Interviewer: The target is a helix-turn-helix domain protein from Microbacterium.

Its sequence: MAVAQRALSTDGAAAYLDMPPATLAYWRSIGVGPKWFKLGRRVRYDRADLDSYIDVQREASQHGRQL

The starting nanobody: QVQLQESGGGSVQAGGSLRLSCVASGSISNIMSMDWYRQAPGKQRELVAGITSNGRILYGDFVKGRFTISRDNAKNTVYLQMDSLKPEDTAVYYCAANKRLGRGTYATYWGHGTQVTVSS

Predicted starting complex, target first:
């Protein structure tokens, strides 16, 4: 195992973001959403990249509502 | 900042039709896709349909040809034509826009939602 690293499957990433896995698959197919990579044939999400996506979402929401 | 406003929701009998509209305003450059999602009480928000900036269209499996997404670029508006509605389609329908903010960075902006109620 990568001693300090954890990569999540599509199902794991979906649970982490509270979204259906099909939505993540859709985002991958059109090139949006959190960063992902392949390990062999398997799609993986680095936890840090999911956290970065969440941070961007939070900032985008706040910018639209608060000064 | 992208503001999304849905309209066209309402109540219909099973077998009926509704047309939803979503207007995007604000900083609308670099929108990569506009999508429709729905959420029924106690369920996760699920993809209904999406349309990309280059015209690629994708539908959720449950749609089965009953819904049609389309776009009017001059009005920054996306539509969802919903035909053959079933009680199971009852949900709040949300418009979403995926915007590229920079190198590999994307934000999803969400509308406030519009209620669709289909009675048997």
């Amino acid at each position: 195992m990568a001693v300090a690293q954890r990569a999540l499957s599509t199902d794991g990433a979906a649970a982490y973001l509270d979204m259906p896995p099909a939505t993540l698959a859709y985002w991958r197919s059109i090139g949006v959403g959190p960063k992902w990579f392949k390990l062999g044939r398997r799609v993986r999400y680095d936890r840090a990249d999911l956290d970065s996506y969440i941070d961007v979402q939070r900032e985008a929401s706040q910018h639209g509502r608060q000064l | 900042q992208v503001q999304l406003q849905e309209s066209g929701g309402g109540s219909v009998q099973a077998g009926g039709s509704l047309r939803l509209s979503c207007v995007a305003s604000g900083s609308i450059s670099n929108i990569m896709s506009m999508d429709w999602y729905r959420q029924a009480p106690g369920k996760q928000r699920e993809l209904v349909a999406g349309i990309t900036s280059n015209g690629r269209i994708l539908y959720g499996d449950f749609v089965k040809g009953r819904f049609t997404i389309s776009r009017d670029n001059a009005k920054n508006t996306v539509y969802l034509q919903m035909d053959s509605l079933k009680p199971e389609d009852t949900a709040v329908y949300y418009c979403a826009a995926n915007k590229r903010l920079g190198r590999g960075t994307y934000a999803t902006y969400w509308g406030h939602g519009t209620q669709v109620t289909v009675s048997s």

Designer: All structures and outcomes here are computer predictions, not measurements.

Interviewer: Numbering sequentially, the first mutant changes the binder's glycine 50 to isoleucine, tyrosine 106 to lysine and alanine 107 to leucine. What do the originals touch?

Designer: In CDR3, Tyr106 hydrogen-bonds to the target's Gly31 backbone and rests against Val32, while Ala107 grazes Val56, Gln57 and Ala60. Gly50, in CDR2, brushes the target's Tyr26. The mutant ranks far lower, with no reliable binding position. Crowding or the lost hydrogen bond could be responsible. The starting design remains the template, our best so far.

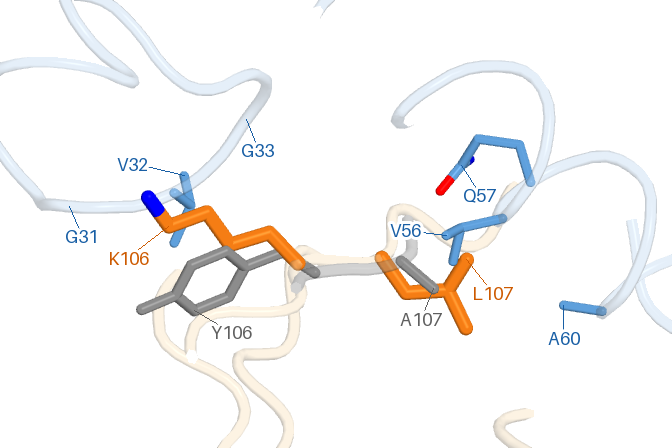
Tyrosine 106 to lysine and alanine 107 to leucine near target Gly31 and Val56, with old side chains gray, new ones orange and target residues blue. Only one of the repeated predictions is pictured each time, with dashes for its possible hydrogen bonds; the description keeps to bonds found in a majority of the models.

Interviewer: What about tyrosine 106 to leucine alone, at that contact with the target's Gly31 and Val32?

Designer: It is predicted to bind much more weakly, and its placement is uncertain. Leucine's side chain cannot hydrogen-bond, so hydrophobic contact alone may be insufficient here.

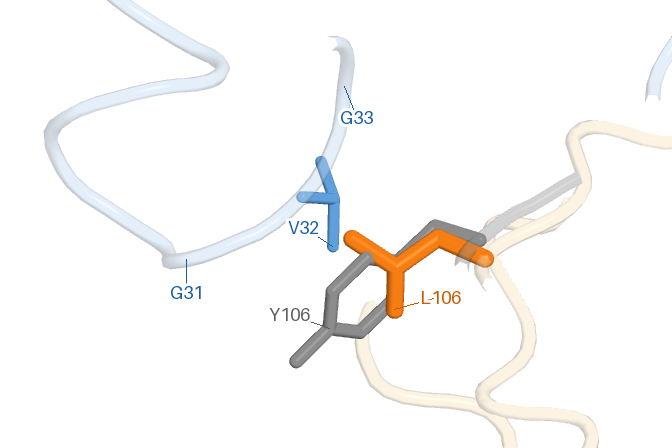
Tyrosine 106 to leucine beside target Gly31, Val32 and Gly33.

Interviewer: Next come glycine 104 to alanine, tyrosine 106 to proline and alanine 107 to glycine.

Designer: Besides the contacts described for 106 and 107, Gly104 just reaches the target's Lys35. The trio is predicted to be very harmful, leaving no trustworthy arrangement. Moving glycine and adding proline could reshape CDR3, and Tyr106's hydroxyl is gone again.

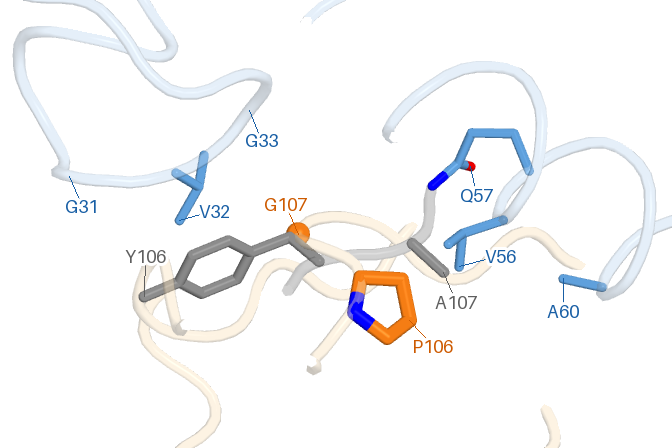
Tyrosine 106 to proline and alanine 107 to glycine near target Val32 and Gln57.

Interviewer: And tyrosine 106 to phenylalanine with tyrosine 109 to tryptophan?

Designer: Tyr106 holds the target's Gly31 and Val32, and Tyr109 lies against its Ala60. This pair ranks lower. The new rings keep the Val32 and Ala60 contacts, and Phe106's backbone bonds to Gln57, but the Gly31 bond disappears, as does binder Thr105's contact with Val56. The missing hydroxyl is a plausible cause, though tryptophan may contribute.

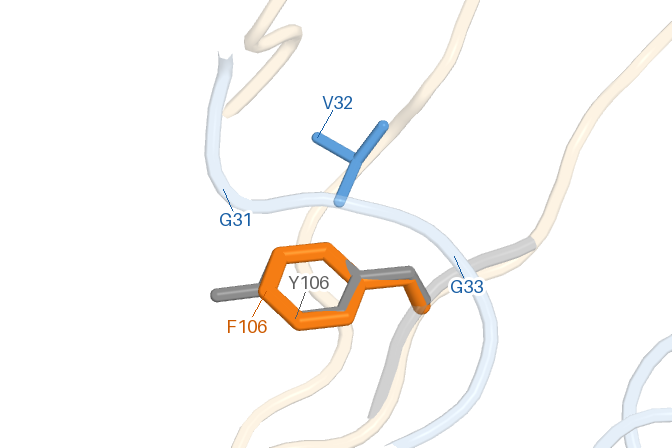
Tyrosine 106 to phenylalanine beside target Gly31, Val32 and Gly33.

Interviewer: Binder Thr108 hydrogen-bonds to the target's Tyr53 and, through its backbone, to Gln57. How does threonine 108 to serine fare?

Designer: It is predicted to be harmless, without improving on the template. Serine keeps both bonds, suggesting the methyl group adds little. Binder Gln44 loses its bond to the target's Asp18 without evident cost.

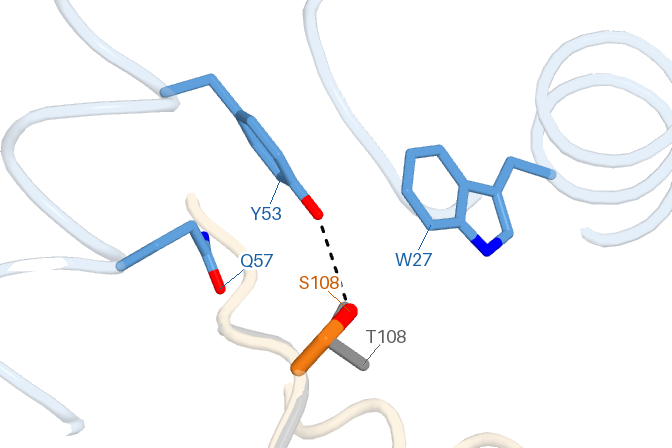
Threonine 108 to serine among target Trp27, Tyr53 and Gln57.

Interviewer: In CDR1, Ser33 lightly touches the target's Tyr26 and Ile30. What happens with serine 33 to tyrosine?

Designer: That is predicted to destabilize the complex severely, and no dependable binding mode emerges. The ring is probably too large for the space.

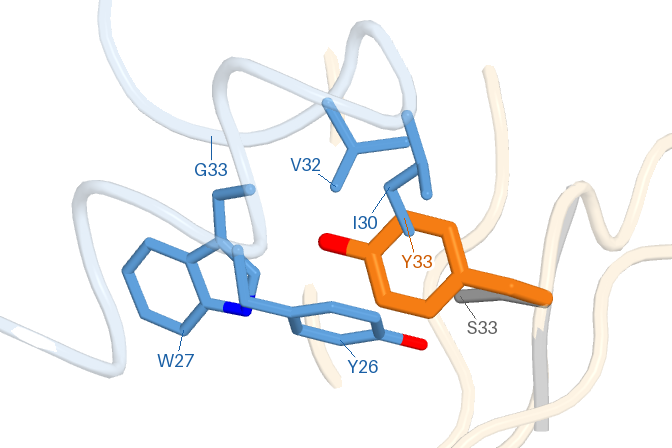
Serine 33 to tyrosine, overlaid on the template's pose near target Tyr26 and Ile30.

Interviewer: What about threonine 105 to methionine with tyrosine 106 to leucine?

Designer: Thr105 leans on the target's Val56, and Tyr106 meets Gly31 and Val32. The mutant ranks far lower and cannot be placed with confidence. Leu106 does that alone, so we learn only that methionine does not rescue it.

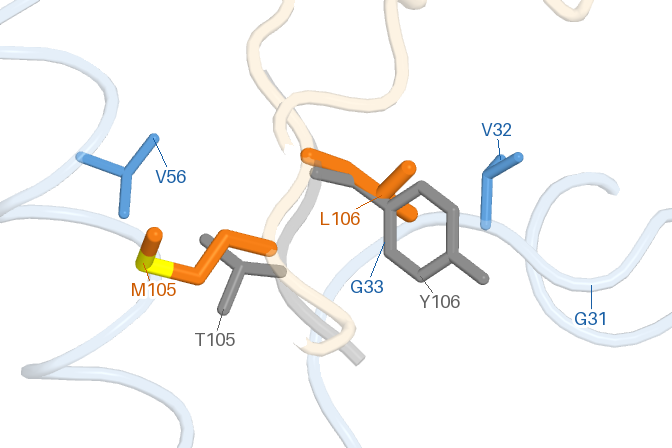
Threonine 105 to methionine and tyrosine 106 to leucine near target Val56 and Val32.

Interviewer: Now threonine 105 to isoleucine, at the target's Val56, and threonine 108 to histidine, at its Tyr53 and Gln57.

Designer: Predicted binding is essentially unchanged, so the template stays. Ile105 still meets Val56. His108 keeps both bonds and also contacts and hydrogen-bonds to the target's Trp27. There seems to be room at 108, though these added contacts bring no net gain.

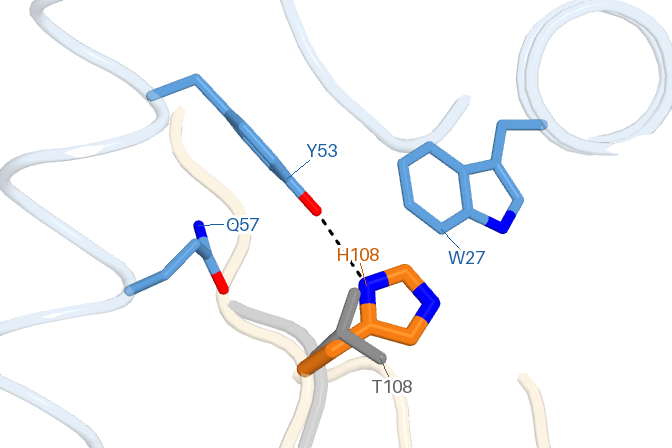
Threonine 108 to histidine among target Trp27, Tyr53 and Gln57.

Interviewer: What does tyrosine 106 to threonine do at the target's Gly31 and Val32?

Designer: It is predicted to bind more tightly and becomes the template. Thr106 keeps the Val32 contact and hydrogen-bonds to the target's Gly33 backbone, while binder Arg100 takes over the Gly31 bond. Glycines leave this loop's backbone accessible, and a short hydroxyl-bearing residue probably lets both binder side chains reach it.

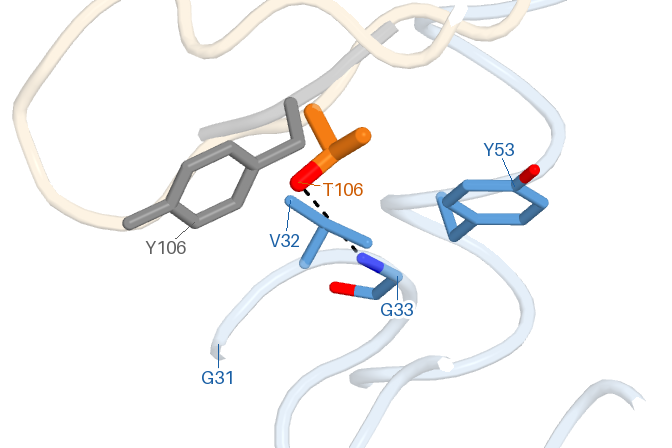
Tyrosine 106 to threonine beside target Gly31, Val32 and Gly33.

Interviewer: Then arginine 100 to histidine, glycine 104 to glutamate and threonine 106 to phenylalanine?

Designer: Arg100 and Thr106 make those two bonds to the target's loop, and Gly104 skims its Lys35. This mutant is predicted to bind worse. Glu104 forms a salt bridge with Lys35, but His100 has no steady contact, and Phe106, though against Val32, loses the Gly33 bond. The lost bonds may outweigh the new charge pair.

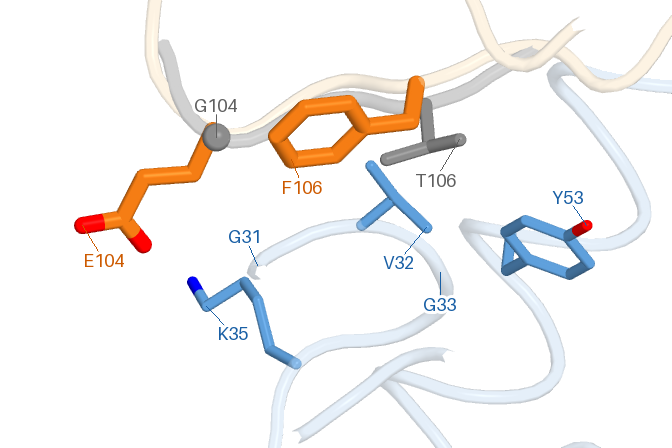
Threonine 106 to phenylalanine and glycine 104 to glutamate near target Gly33 and Lys35.

Interviewer: How about serine 33 to asparagine, threonine 52 to valine and leucine 58 to phenylalanine?

Designer: Ser33 grazes the target's Tyr26 and Ile30. In CDR2, Thr52 contacts Ile30 and Leu58 contacts Tyr26. The combination ranks higher and is our new template. Asn33 hydrogen-bonds to Tyr26 and touches Ile30, Val52 stays against Ile30, and Phe58 spans both. Binder Asp35, Asn98 and Thr108 also gain contacts with the target's Trp27. Better coverage of this largely hydrophobic helix face probably helps, but no substitution can be credited separately.

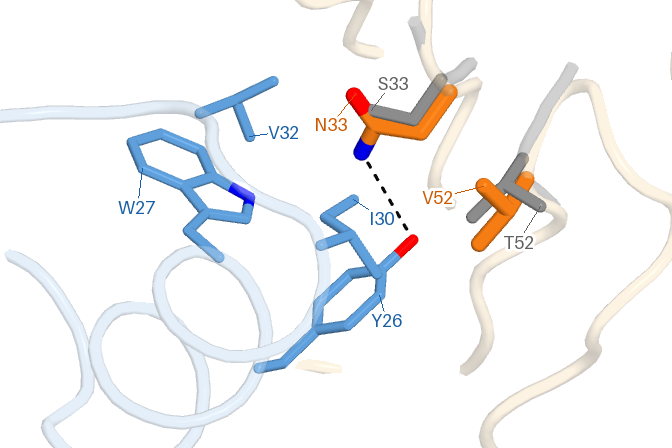
Serine 33 to asparagine and threonine 52 to valine near target Tyr26 and Ile30.

Interviewer: Next is asparagine 33 to isoleucine, at the target's Tyr26 and Ile30, with glycine 104 to threonine, close to its Gly33 and Lys35.

Designer: Binding is predicted to be much weaker. Ile33 touches both helix residues but loses the hydrogen bond, binder Val52 loses Ile30, and Thr104 hardly reaches Lys35. Position 33 may need a compact polar residue, though branching at 104 could also strain CDR3.

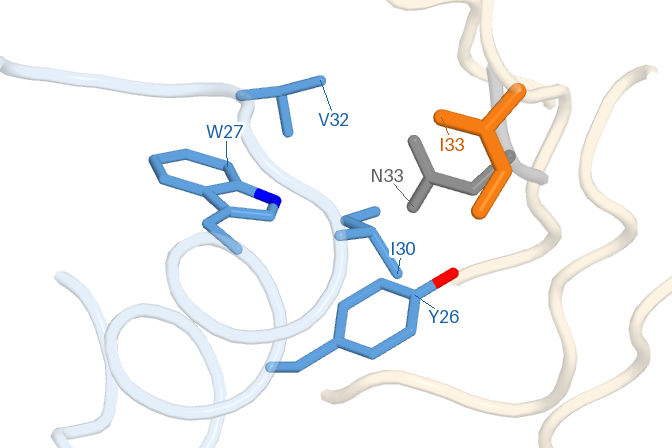
Asparagine 33 to isoleucine near target Tyr26 and Ile30.

Interviewer: And glycine 104 to glutamine alone, from that same faint contact with the target's Gly33 and Lys35?

Designer: It ranks about level, so we keep the template. Gln104 lies along Lys35, while binder Asp35 and Asn98 lose contact with the target's Trp27. Gains and losses may cancel.

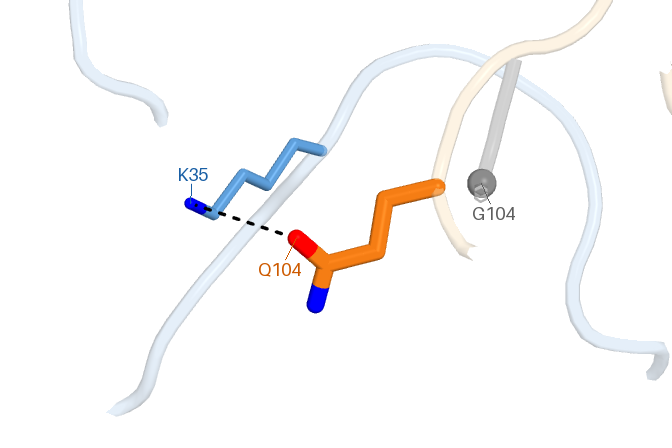
Glycine 104 to glutamine beside target Lys35.

Interviewer: Binder Arg100 bonds to the target's Gly31 backbone. What about arginine 100 to proline?

Designer: The substitution is predicted to be strongly harmful. Pro100 makes no lasting contact, and neighboring contacts shift. Proline cannot donate that hydrogen bond and may also distort CDR3.

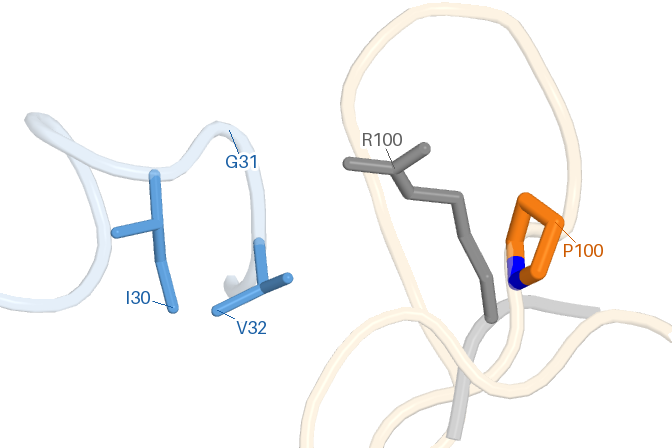
Arginine 100 to proline near target Ile30, Gly31 and Val32.

Interviewer: What follows from asparagine 98 to phenylalanine, threonine 105 to valine and threonine 106 to glutamine?

Designer: Asn98 contacts the target's Trp27 and Val32, Thr105 now only brushes Val56, and Thr106 bonds to Gly33 and Gln57. Together they rank lower. Phe98 and Gln106 preserve those interactions and Val105 settles against Val56, but binder Arg100 loses its Gly31 bond. Added bulk may displace the arginine; which substitution is responsible is unclear.

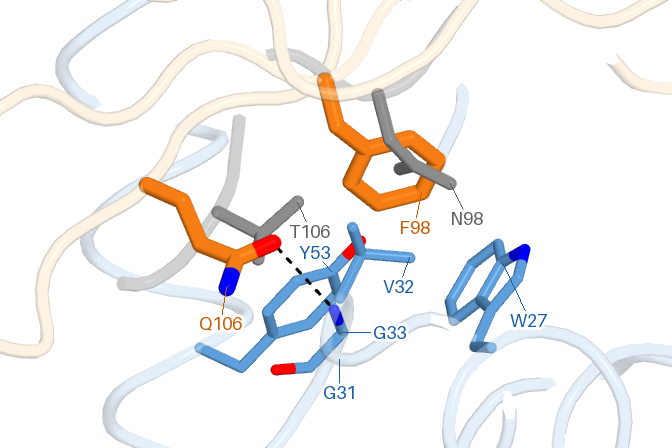
Threonine 106 to glutamine and asparagine 98 to phenylalanine near target Trp27, Val32 and Gly33.

Interviewer: And glycine 104 to glutamine with threonine 108 to isoleucine?

Designer: Gly104 skims the target's Gly33 and Lys35. Thr108 touches Trp27 and bonds to Tyr53 and Gln57. The pair is predicted to bind better and becomes the template. Gln104 now hydrogen-bonds to Lys35. Ile108 gives up the Tyr53 bond but keeps the Trp27 contact and its backbone bond to Gln57. Since Gln104 alone is neutral, isoleucine makes the difference in this pairing, perhaps because a nonpolar side chain suits the tryptophan ring.

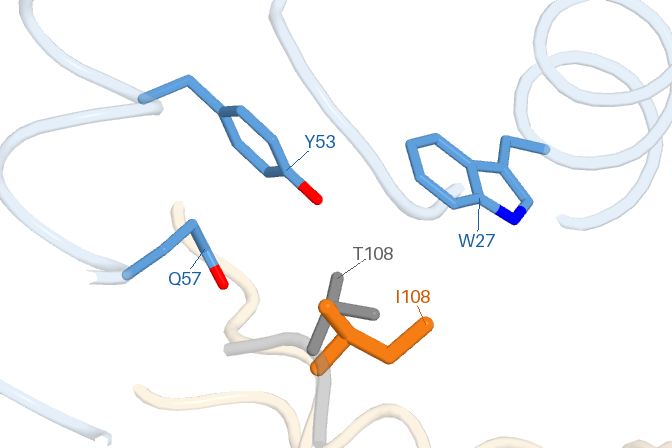
Threonine 108 to isoleucine among target Trp27, Tyr53 and Gln57.

Interviewer: Which design is best overall?

Designer: That last mutant, which ranks far higher than the start and has a confidently predicted interface. It carries Asn33, Val52, Phe58, Gln104, Thr106 and Ile108.

Its sequence: QVQLQESGGGSVQAGGSLRLSCVASGSISNIMNMDWYRQAPGKQRELVAGIVSNGRIFYGDFVKGRFTISRDNAKNTVYLQMDSLKPEDTAVYYCAANKRLGRQTTAIYWGHGTQVTVSS

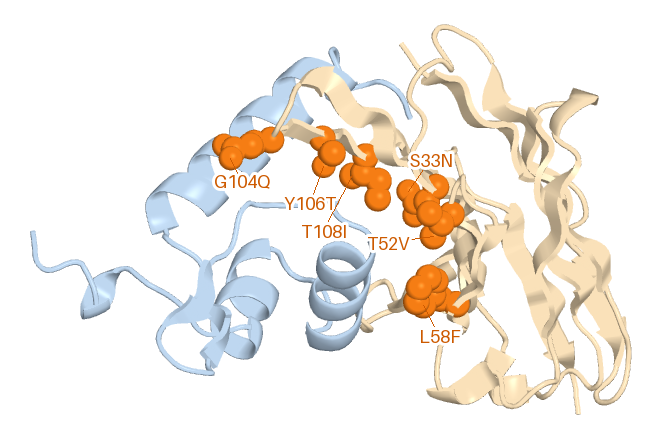
The final complex, with the target pale blue, the binder pale orange and side chains that differ from the start as orange spheres.

Interviewer: What does this target want from a binder?

Designer: The predictions favor hydrogen bonds to the backbone of the target's Gly31 to Gly33 loop, supplied by binder Arg100 and a small polar Thr106, with Met32 and Asn98 against the target's Val32. They also favor covering the target's Tyr26 and Ile30 with hydrophobic Val52 and Phe58 plus a compact, polar Asn33, though those three are supported only as a group. Binder Asp35 and Tyr37 add hydrogen bonds to the target's Tyr26 and Trp27.

Binder position 108 tolerates varied side chains, all keeping the backbone bond to the target's Gln57. The favored option is isoleucine against Trp27, paired with Gln104 reaching the target's Lys35.

The predictions argue against purely nonpolar residues at binder position 106, a large ring at 33 and proline at 100. Extra contacts, even a salt bridge, do not make up for the loss in mutants that give up a hydrogen bond to the target's glycine loop.